# Mutations in an antibody Fv modeled against an Acinetobacter excinuclease

Target, an Acinetobacter excinuclease (unprefixed residues): MSIQSIKKIVIALALTTSSMASVHAADTIHQFNFQDAVNRAVADGFLDGSVKFYLAGTKSGGKVIEKGLVTNKKTNGFAKSAESSCDHVLRSALIQLQNTAKARGANAVTNLVSFYKSNETRSTTTYDCAKGTAIAGVALKGDIVKF

Starting Fv (heavy chain H:, light chain L:, each numbered sequentially): VH: QVQLVQSGAEVKKPGSSVKVSCKASGYTSTSYLVHWVRQAPGQGLEWIGYIDLRDGFTEYNQKFKDKATITADESTNTAYMELSSLRSEDTAVYYCARMRVDRDYWGQGTLVTVSS VL: DIQMTQSPSTLSASVGDRVTITCSASSSLASVHWYQQKPGKAPKLLIYTTSNLASGVPARFSGSGSGTEFTLTISSLQPDDFATYYCHQRNTLQYTFGQGTKVEVK

This is the structural model for those sequences.
């Protein structure tokens, strides 16, 4: 007479959302202040101030005109600091978002997240910038909105 | 108050080079960019490029990429522009500027004359 | 990159005239800026972000436009307004100027 007790542990749902592909090839991921960079781009005249930019969790409401718009920008960072290179790369991304928002009659980009290598990273204060020896890169995803 | 003071006028022979300086003084802002703009006699304004004073990051107008070299010395708050292989069409007034959305600060201009 | 074409290239006007200068861009722009320049002087910012007067600029100056077409208007020309005017864009990393419009005494 042999009784084998197999303990079945029913683990409640492990949500296997596929982790997006691992972060690849960036030497170092930096976090820089988002609003400071936006303010510099406005002050330097690259942005006209008519389109407002909001990181995810910092602004709600408005009419969503386009959801989940992605921009991905790179620049030559060889022999340059991460701060300078990343500031210039973010500027390129913000210019594209401003131009798209204005073309669609919008006045804001909301729910902005970092989207480097298709990985969402949320912050209420910073953006991510990947800086290697030769290349700096910024990817953002956000919603085109009218308030 | 922000002031941009440029080096004096230069007379150069074709094939030589020239280095113009632009020293910023006075009020300090969060803007780090110094732009260079030229104006040939009787002509309009042409943007040459800019430098970020934090670490020397540069952007150039493609037209001037092989003509102009923009550098900076952060410790003296001074930007420089060197023009190489000078030709008579490089004769112009060269301005440095800090371009803000709501206000600009411009140097007095440096006349570079290239003649044989 | 973005080409900026001003019209007219030269304009003869009298004190009191309404003056309109146009600027056409090769691609749609979020905004343009306007500069005034007098001989032997550095350019002076006049209008920023299409329609906003820079500090100290008289109310007779105004700017308007969108897309590829922008205008500078002087409602009643004054003696101090005889100068060359440039439109300028900063919406790309390749800054560009229009070729200029000289406003001269008729």
């Amino acid at each position: 007479m042999s009784i084998q007790s197999i303990k079945k542990i029913v683990i409640a749902l492990a949500l296997t959302t596929s982790s997006m592909a691992s972060v690849h090839a960036a030497d170092t991921i930096h976090q820089f202040n988002f609003q400071d960079a936006v303010n510099r781009a406005v002050a330097d005249g690259f942005l006209d101030g008519s389109v407002k930019f909001y990181l995810a969790g910092t602004k709600s409401g408005g009419k969503v005109i386009e959801k989940g718009l992605v921009t991905n920008k790179k620049t030559n960072g060889f022999a340059k600091s991460a701060e300078s290179s990343c500031d210039h790369v973010l500027r390129s991304a913000l210019i594209q978002l401003q131009n798209t928002a204005k073309a669609r009659g919008a006045n804001a980009v909301t729910n902005l997240v970092s989207f480097y290598k298709s990985n969402e990273t949320r912050s209420t204060t910073t953006y991510d910038c990947a800086k290697g020896t030769a290349i700096a890169g910024v990817a953002l995803k956000g919603d085109i909105v009218k308030f | 108050q922000v002031q941009l003071v440029q080096s004096g006028a230069e007379v150069k022979k074709p094939g030589s080079s020239v280095k113009v300086s632009c020293k910023a003084s006075g009020y300090t802002s969060t803007s780090y960019l110094v732009h260079w703009v030229r104006q040939a006699p009787g002509q309009g304004l042409e943007w040459i490029g800019y430098i970020d004073l934090r670490d020397g990051f540069t952007e150039y107008n493609q037209k001037f990429k092989d003509k102009a070299t923009i550098t900076a010395d952060e410790s003296t708050n001074t930007a420089y522009m060197e023009l190489s292989s000078l030709r008579s069409e490089d004769t112009a007034v060269y301005y440095c500027a800090r371009m803000r959305v709501d206000r600009d600060y411009w140097g007095q201009g440096t006349l570079v004359t290239v003649s044989s | 990159d973005i080409q900026m074409t001003q019209s007219p290239s030269t304009l003869s006007a009298s004190v009191g005239d309404r003056v309109t200068i146009t600027c056409s861009a090769s691609s749609s722009l979020a905004s343009v800026h306007w500069y005034q320049q007098k001989p032997g002087k550095a350019p002076k910012l006049l209008i920023y972000t299409t329609s906003n007067l820079a500090s100290g600029v008289p109310a007779r100056f105004s700017g308007s436009g969108s897309g590829t077409e922008f205008t500078l208007t002087i409602s009643s020309l004054q003696p101090d307004d005889f100068a060359t005017y440039y439109c300028h864009q900063r919406n790309t990393l390749q800054y560009t100027f229009g070729q200029g419009t000289k406003v001269e005494v008729k």

All structures and binding outcomes here are predictions from modeled interfaces, not measurements.

## The surface around target Phe46

Round 1 considers L:p.Ser31Tyr/L:p.Asn91Gly, which is predicted to worsen binding. In CDR-L1, L:Tyr31 keeps the serine's contact with target Asp48 and adds a hydrogen bond to the Phe46 backbone. In CDR-L3, L:Gly91 replaces a loosely contacting asparagine and bonds to Asn99 through its backbone. However, CDR-H2 loses hydrogen bonds to Arg91, Ser84 and the Ser81 backbone, which may outweigh these gains. The starting design stays.

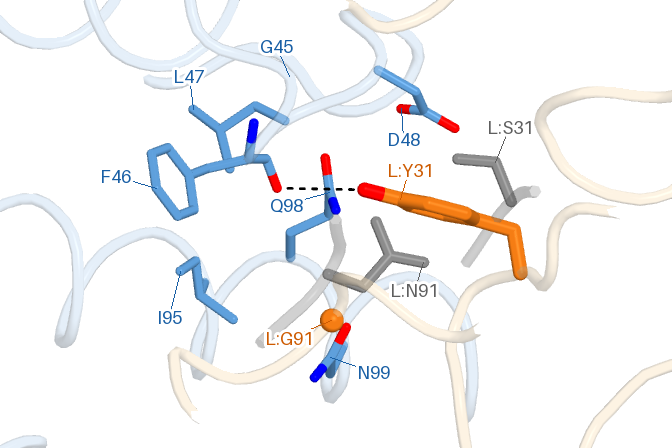
L:p.Ser31Tyr/L:p.Asn91Gly near target Phe46, Asp48 and Asn99, with old side chains gray, new ones orange and target residues blue. These views use one predicted model apiece and draw its polar contacts as dashes; the text follows the consensus of the predictions, so the two can differ.

If H:p.Tyr50Asn is made in round 2, predicted binding goes down. H:Tyr50, in CDR-H2, rests against Phe46 and hydrogen-bonds to His88 and Arg91 on a target helix. Asparagine makes no lasting contact, probably because it is too short to reach, and neighboring bonds to Ser81 and Ser84 also disappear. Tyrosine is kept.

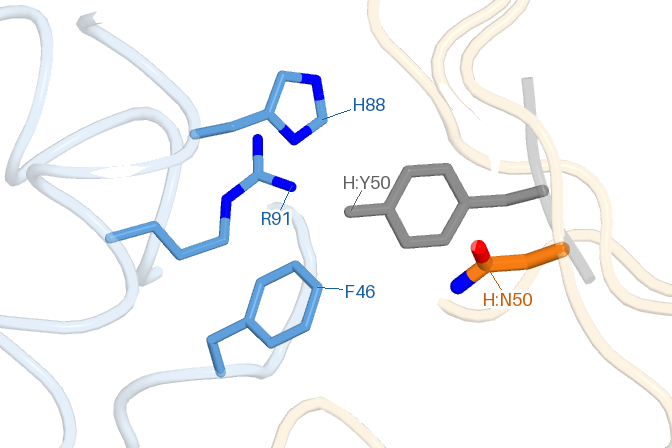
H:p.Tyr50Asn beside target Phe46, His88 and Arg91.

The round 3 mutant, H:p.Met99Phe/L:p.Tyr95Lys, is classified by the prediction as roughly affinity-neutral. Either side chain at H:99, in CDR-H3, only grazes Ala43 and Asp44. In CDR-L3, L:Lys95 lies against Phe46 as the tyrosine does, perhaps using the hydrocarbon part of its chain. H:Asp52 trades its Ser84 bond for contact with His88, and H:Val101 loses its hold on Ala43. Neither mutation is carried forward.

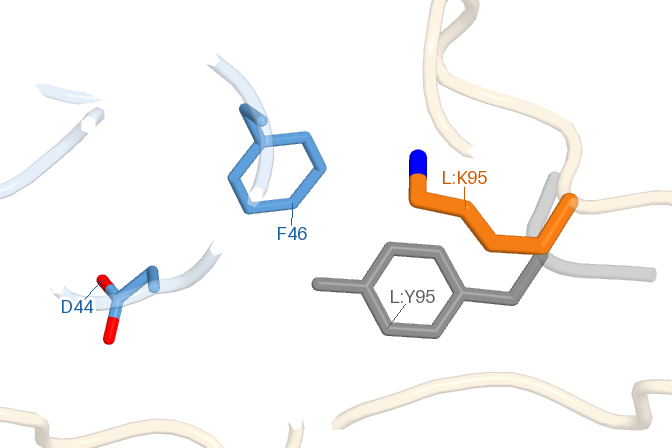
L:p.Tyr95Lys beside target Asp44 and Phe46.

## CDR-H2 and the rim of the interface

Versus the best design so far, the round 4 variant H:p.Arg54Asn/L:p.Ala30Leu is predicted to be a far weaker binder. Before the change, H:Arg54 forms salt bridges with Glu83 and Asp87, despite lying near the like-charged Arg40, and L:Ala30 sits against Lys102. The variant cannot be placed reliably on the target, so its contacts are unknown. Lost charge pairing or crowding by leucine could be responsible, and both mutations are dropped.

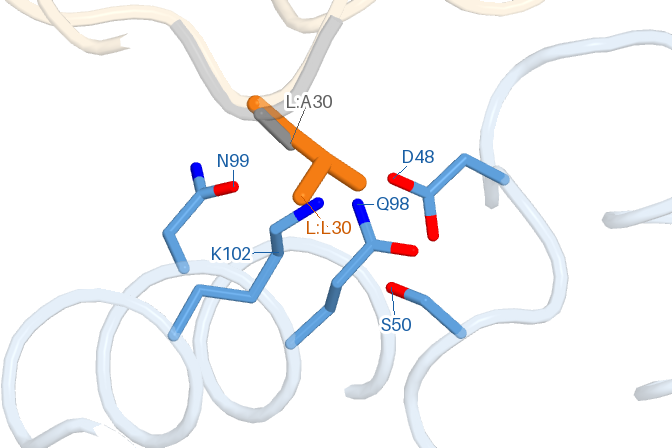
L:p.Ala30Leu near target Gln98, Asn99 and Lys102, with the variant overlaid on the earlier design's pose.

With H:p.Asp55Gln/L:p.Asn91Trp in place in round 5, the binder is expected to fall far below the best design so far. H:Asp55 had hydrogen-bonded to Ser81 and Ser84, while L:Asn91 lay lightly against Phe46, Ile95, Gln98 and Asn99. Again the modeled placement is uncertain. Both replacements are larger and may not fit, but their effects cannot be separated. The starting design remains.

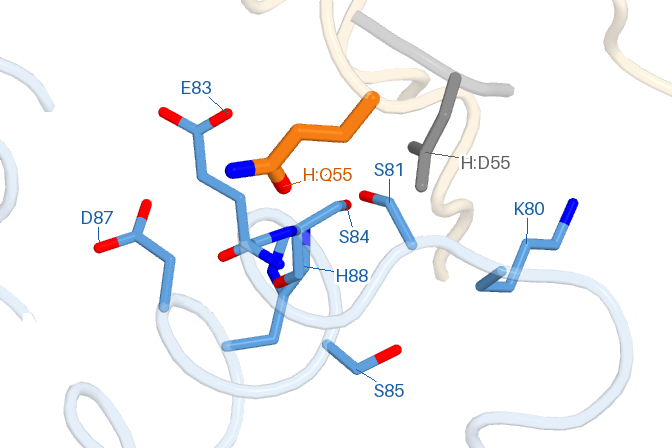
H:p.Asp55Gln near target Lys80, Ser81 and Ser84, with the variant overlaid on the earlier design's pose.

Round 6 considers H:p.Phe57Tyr/H:p.Val101Lys/L:p.Thr92Ser, which is predicted to improve binding. H:Tyr57, in CDR-H2, preserves the ring's contacts with Thr75, Ser85 and His88. H:Lys101, in CDR-H3, still lies against Val42, Ala43 and Gly45 and retains the main-chain hydrogen bond to Ala43. L:Ser92, in CDR-L3, just reaches Ile95, whereas threonine had no consistent contact.

The larger differences lie elsewhere. H:Glu59 gains a bond to Asn76, H:Leu33 meets His88 and L:Ala30 meets Gln98, while bonds to Arg91 and Lys80 are lost. This suggests a small resettling of the interface that cannot be credited to one mutation. The variant becomes the best design so far.

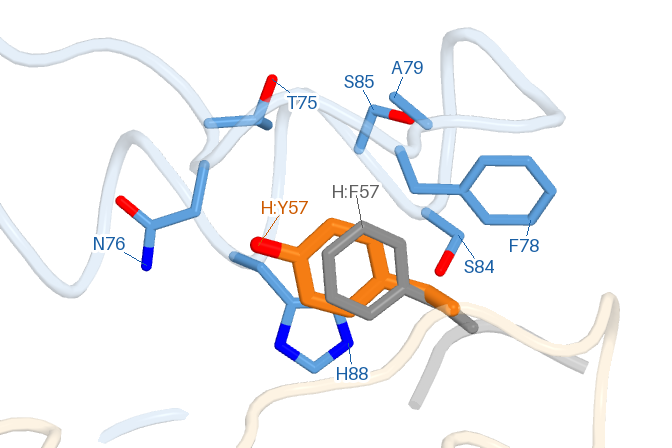
H:p.Phe57Tyr among target Thr75, Ser85 and His88.

If H:p.Asp55Ala/H:p.Glu59Lys/H:p.Lys101Ser is made in round 7, predicted binding falls. H:Ala55 exchanges the aspartate's bonds to Ser81 and Ser84 for a backbone bond to Lys80. H:Lys59 loses the glutamate's bond to Asn76. H:Ser101 keeps the main-chain link to Ala43 but no longer covers Val42 and Gly45. H:Tyr50 also parts from His88, and new H:Tyr57 contacts with Asn76 and Lys80 apparently do not compensate. All three mutations are discarded.

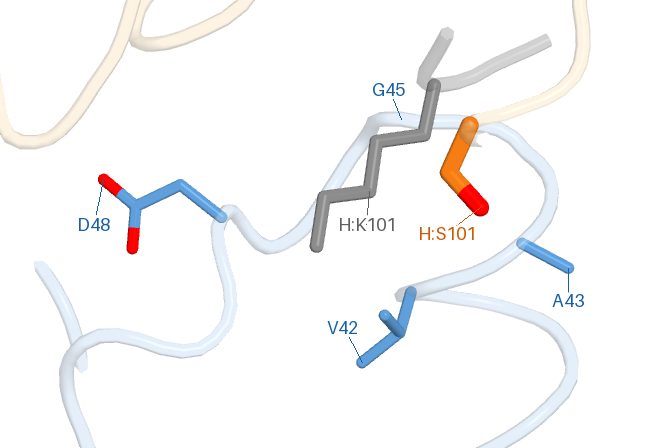
H:p.Lys101Ser beside target Val42, Ala43, Gly45 and Asp48.

The round 8 mutant, H:p.Arg54Gln, is classified as affinity-reducing in the model. Neutral glutamine cannot replace the arginine's salt bridge to Asp87 and finds no stable partner. Bonds from H:Asp52 to Ser84 and from H:Glu59 to Asn76 also vanish. A positive charge therefore seems useful here even with Arg40 nearby, which is consistent with round 4. Arginine stays.

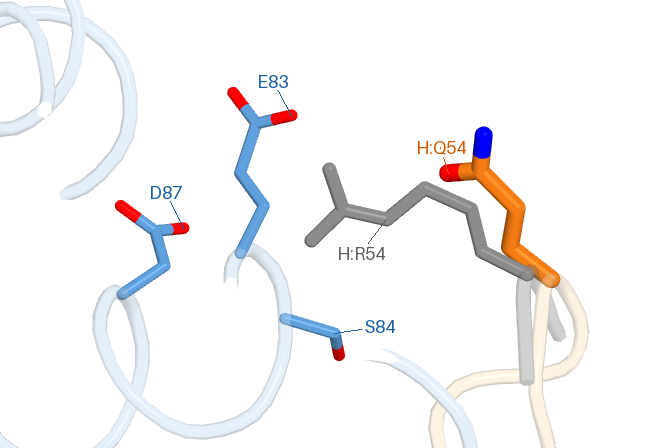
H:p.Arg54Gln near target Glu83, Ser84 and Asp87.

Versus the best design so far, the round 9 variant H:p.Asp52Glu/H:p.Asp55Ser is predicted to be the stronger binder. Aspartate at H:52 bonds to Ser84 and His88; the longer glutamate keeps the His88 bond but approaches the like-charged Asp87. H:Ser55 gives up the bonds to Ser81 and Ser84 and pairs its backbone with that of Lys80.

These contacts do not readily explain the gain. Removing a negative charge near an acidic patch may help, although neutral residues at H:55 also appear in the unsuccessful combinations of rounds 5 and 7. Both mutations are carried forward.

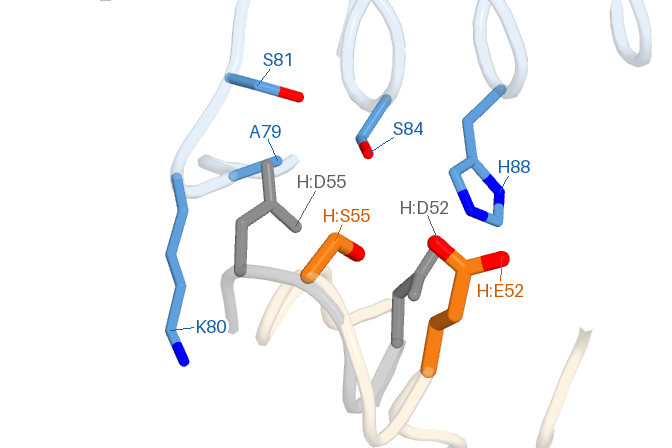
H:p.Asp52Glu/H:p.Asp55Ser near target Lys80, Ser81, Ser84 and His88.

## Side chains facing target Phe46 and the His88 helix

With H:p.Leu33Tyr in place in round 10, the binder is predicted to underperform the best design so far. Both side chains at this CDR-H1 position contact Asp44 and Phe46. With tyrosine, however, H:Tyr50 and H:Glu52 lose their hydrogen bonds to His88, even as H:Tyr57 gains contacts with Asn76, Lys80 and Ser85. The bulkier ring may displace its neighbors from the histidine, and leucine is retained.

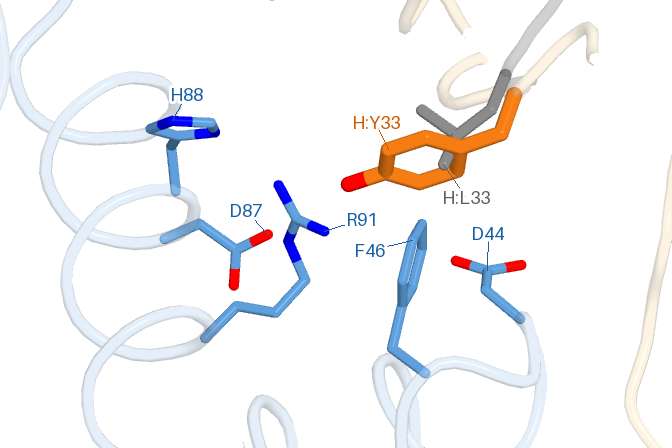
H:p.Leu33Tyr near target Asp44, Phe46 and His88.

Round 11 considers L:p.Tyr95Trp, which is expected to improve binding. Tryptophan rests on Phe46 as tyrosine does, and its broader ring plausibly covers this hydrophobic loop residue better. Elsewhere, H:Tyr57 gains a hydrogen bond to Thr75 and contact with Ser85, and L:Leu93 reaches target Ser92, so some of the benefit may be indirect. The mutation joins the best design so far.

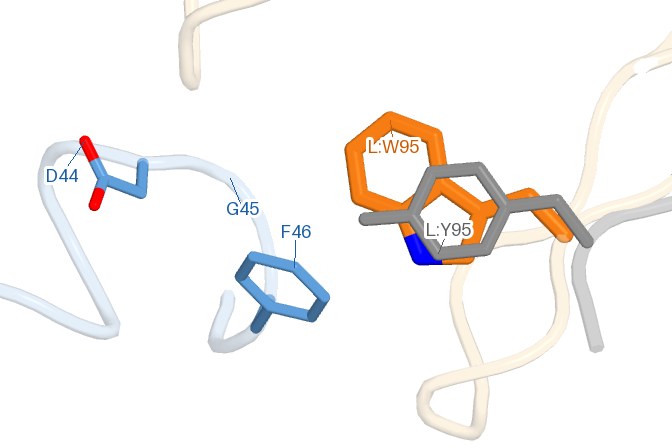
L:p.Tyr95Trp beside target Asp44, Gly45 and Phe46.

If H:p.Tyr57Phe is made in round 12, computed binding goes down. This reversal removes only a hydroxyl, and with it the hydrogen bond to Thr75 on a target strand. Phenylalanine still makes broad contact, including with Asn76, Lys80 and Ser84. H:Tyr50 regains its Arg91 bond, but both it and H:Glu52 lose their bonds to His88. The hydroxyl appears to help position CDR-H2 in this background, and tyrosine stays.

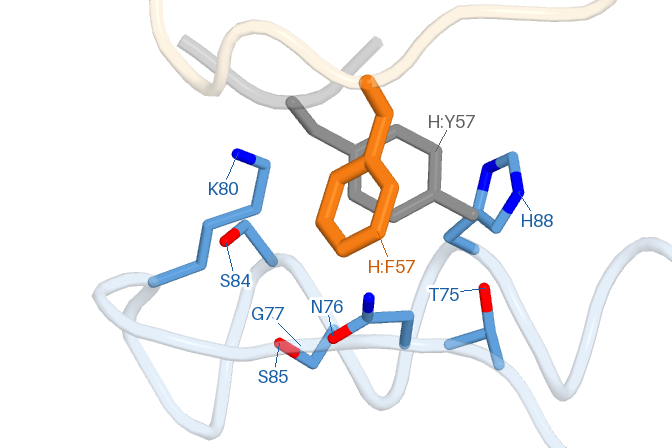
H:p.Tyr57Phe among target Thr75, Asn76, Lys80, Ser85 and His88.

The round 13 mutant, H:p.Tyr50Leu, is predicted to be affinity-reducing. Leucine only brushes Phe46 and loses both the packing and the hydrogen bond with His88. Together with round 2, this suggests that neither a smaller polar nor a smaller hydrophobic side chain can replace tyrosine, which offers reach, a ring and a hydroxyl at once. The mutation is not kept.

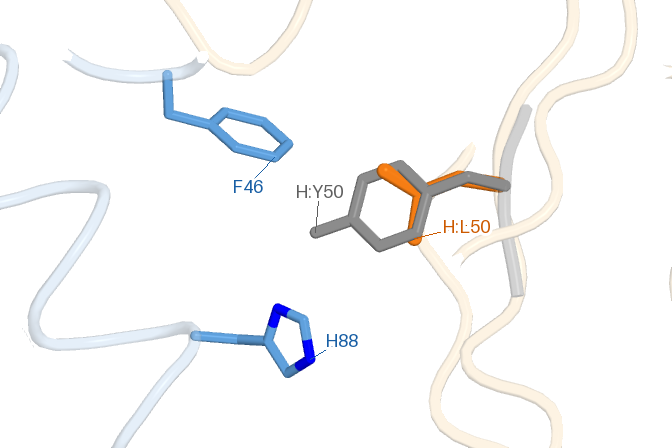
H:p.Tyr50Leu beside target Phe46 and His88.

Versus the best design so far, the round 14 variant L:p.Ser92Met is predicted to be the weaker binder. Serine lightly touches Phe46 and Ile95, while methionine makes only glancing contact with Asn99. The distant bond from H:Tyr57 to Thr75 is lost, but the local contacts offer little explanation. Serine is retained.

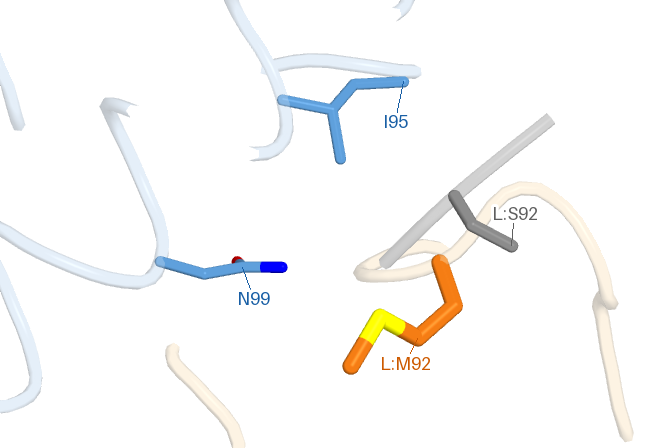
L:p.Ser92Met near target Ile95 and Asn99.

## The complete interface

The best design overall comes from round 11 and carries H:p.Asp52Glu/H:p.Asp55Ser/H:p.Phe57Tyr/H:p.Val101Lys/L:p.Thr92Ser/L:p.Tyr95Trp. It is predicted to bind far better than the starting design, and its interface is modeled with confidence.

Final sequence: VH: QVQLVQSGAEVKKPGSSVKVSCKASGYTSTSYLVHWVRQAPGQGLEWIGYIELRSGYTEYNQKFKDKATITADESTNTAYMELSSLRSEDTAVYYCARMRKDRDYWGQGTLVTVSS VL: DIQMTQSPSTLSASVGDRVTITCSASSSLASVHWYQQKPGKAPKLLIYTTSNLASGVPARFSGSGSGTEFTLTISSLQPDDFATYYCHQRNSLQWTFGQGTKVEVK

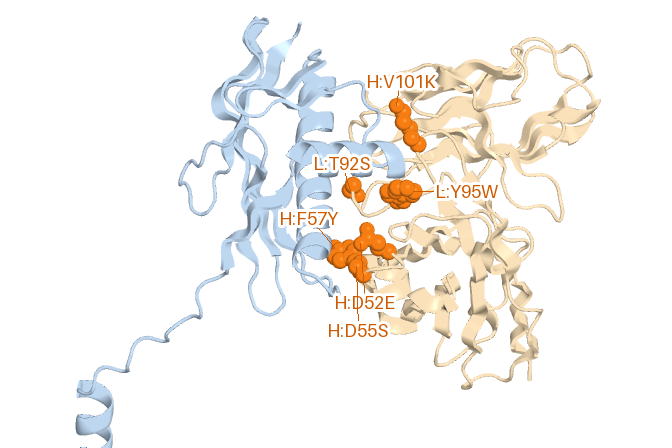
The final complex, with the target pale blue, the binder pale orange and side chains that differ from the start as orange spheres.

The predictions favor a hydrophobic enclosure for target Phe46, built from H:Leu33, H:Tyr50, L:Leu93 and a large aromatic ring at L:95. They also favor hydrogen bonds to His88 from H:Tyr50 and an acidic side chain at H:52; every variant seen to lose the H:Tyr50 bond fares worse. Tyrosine at H:57 adds a hydroxyl for Thr75. Serine suits H:55, at least alongside H:Glu52, and bonds to Ser84 and the Lys80 backbone in the final model. Arginine is preferred at H:54, although its Asp87 salt bridge is not evident in that model.

At the rim, H:Arg100 forms a salt bridge with Asp44, H:Lys101 bonds to the backbones of Ala43 and Asp48, and L:Ala30 and L:Asn91 engage Lys102 and Asn99, respectively. No single mutation tests these positions.

The predictions argue against shortening H:Tyr50, neutralizing H:Arg54, removing the H:Tyr57 hydroxyl, or adding bulk at H:33 or L:92. Larger residues at H:55, L:30 and L:91 are also suspect, though they appear only in combinations.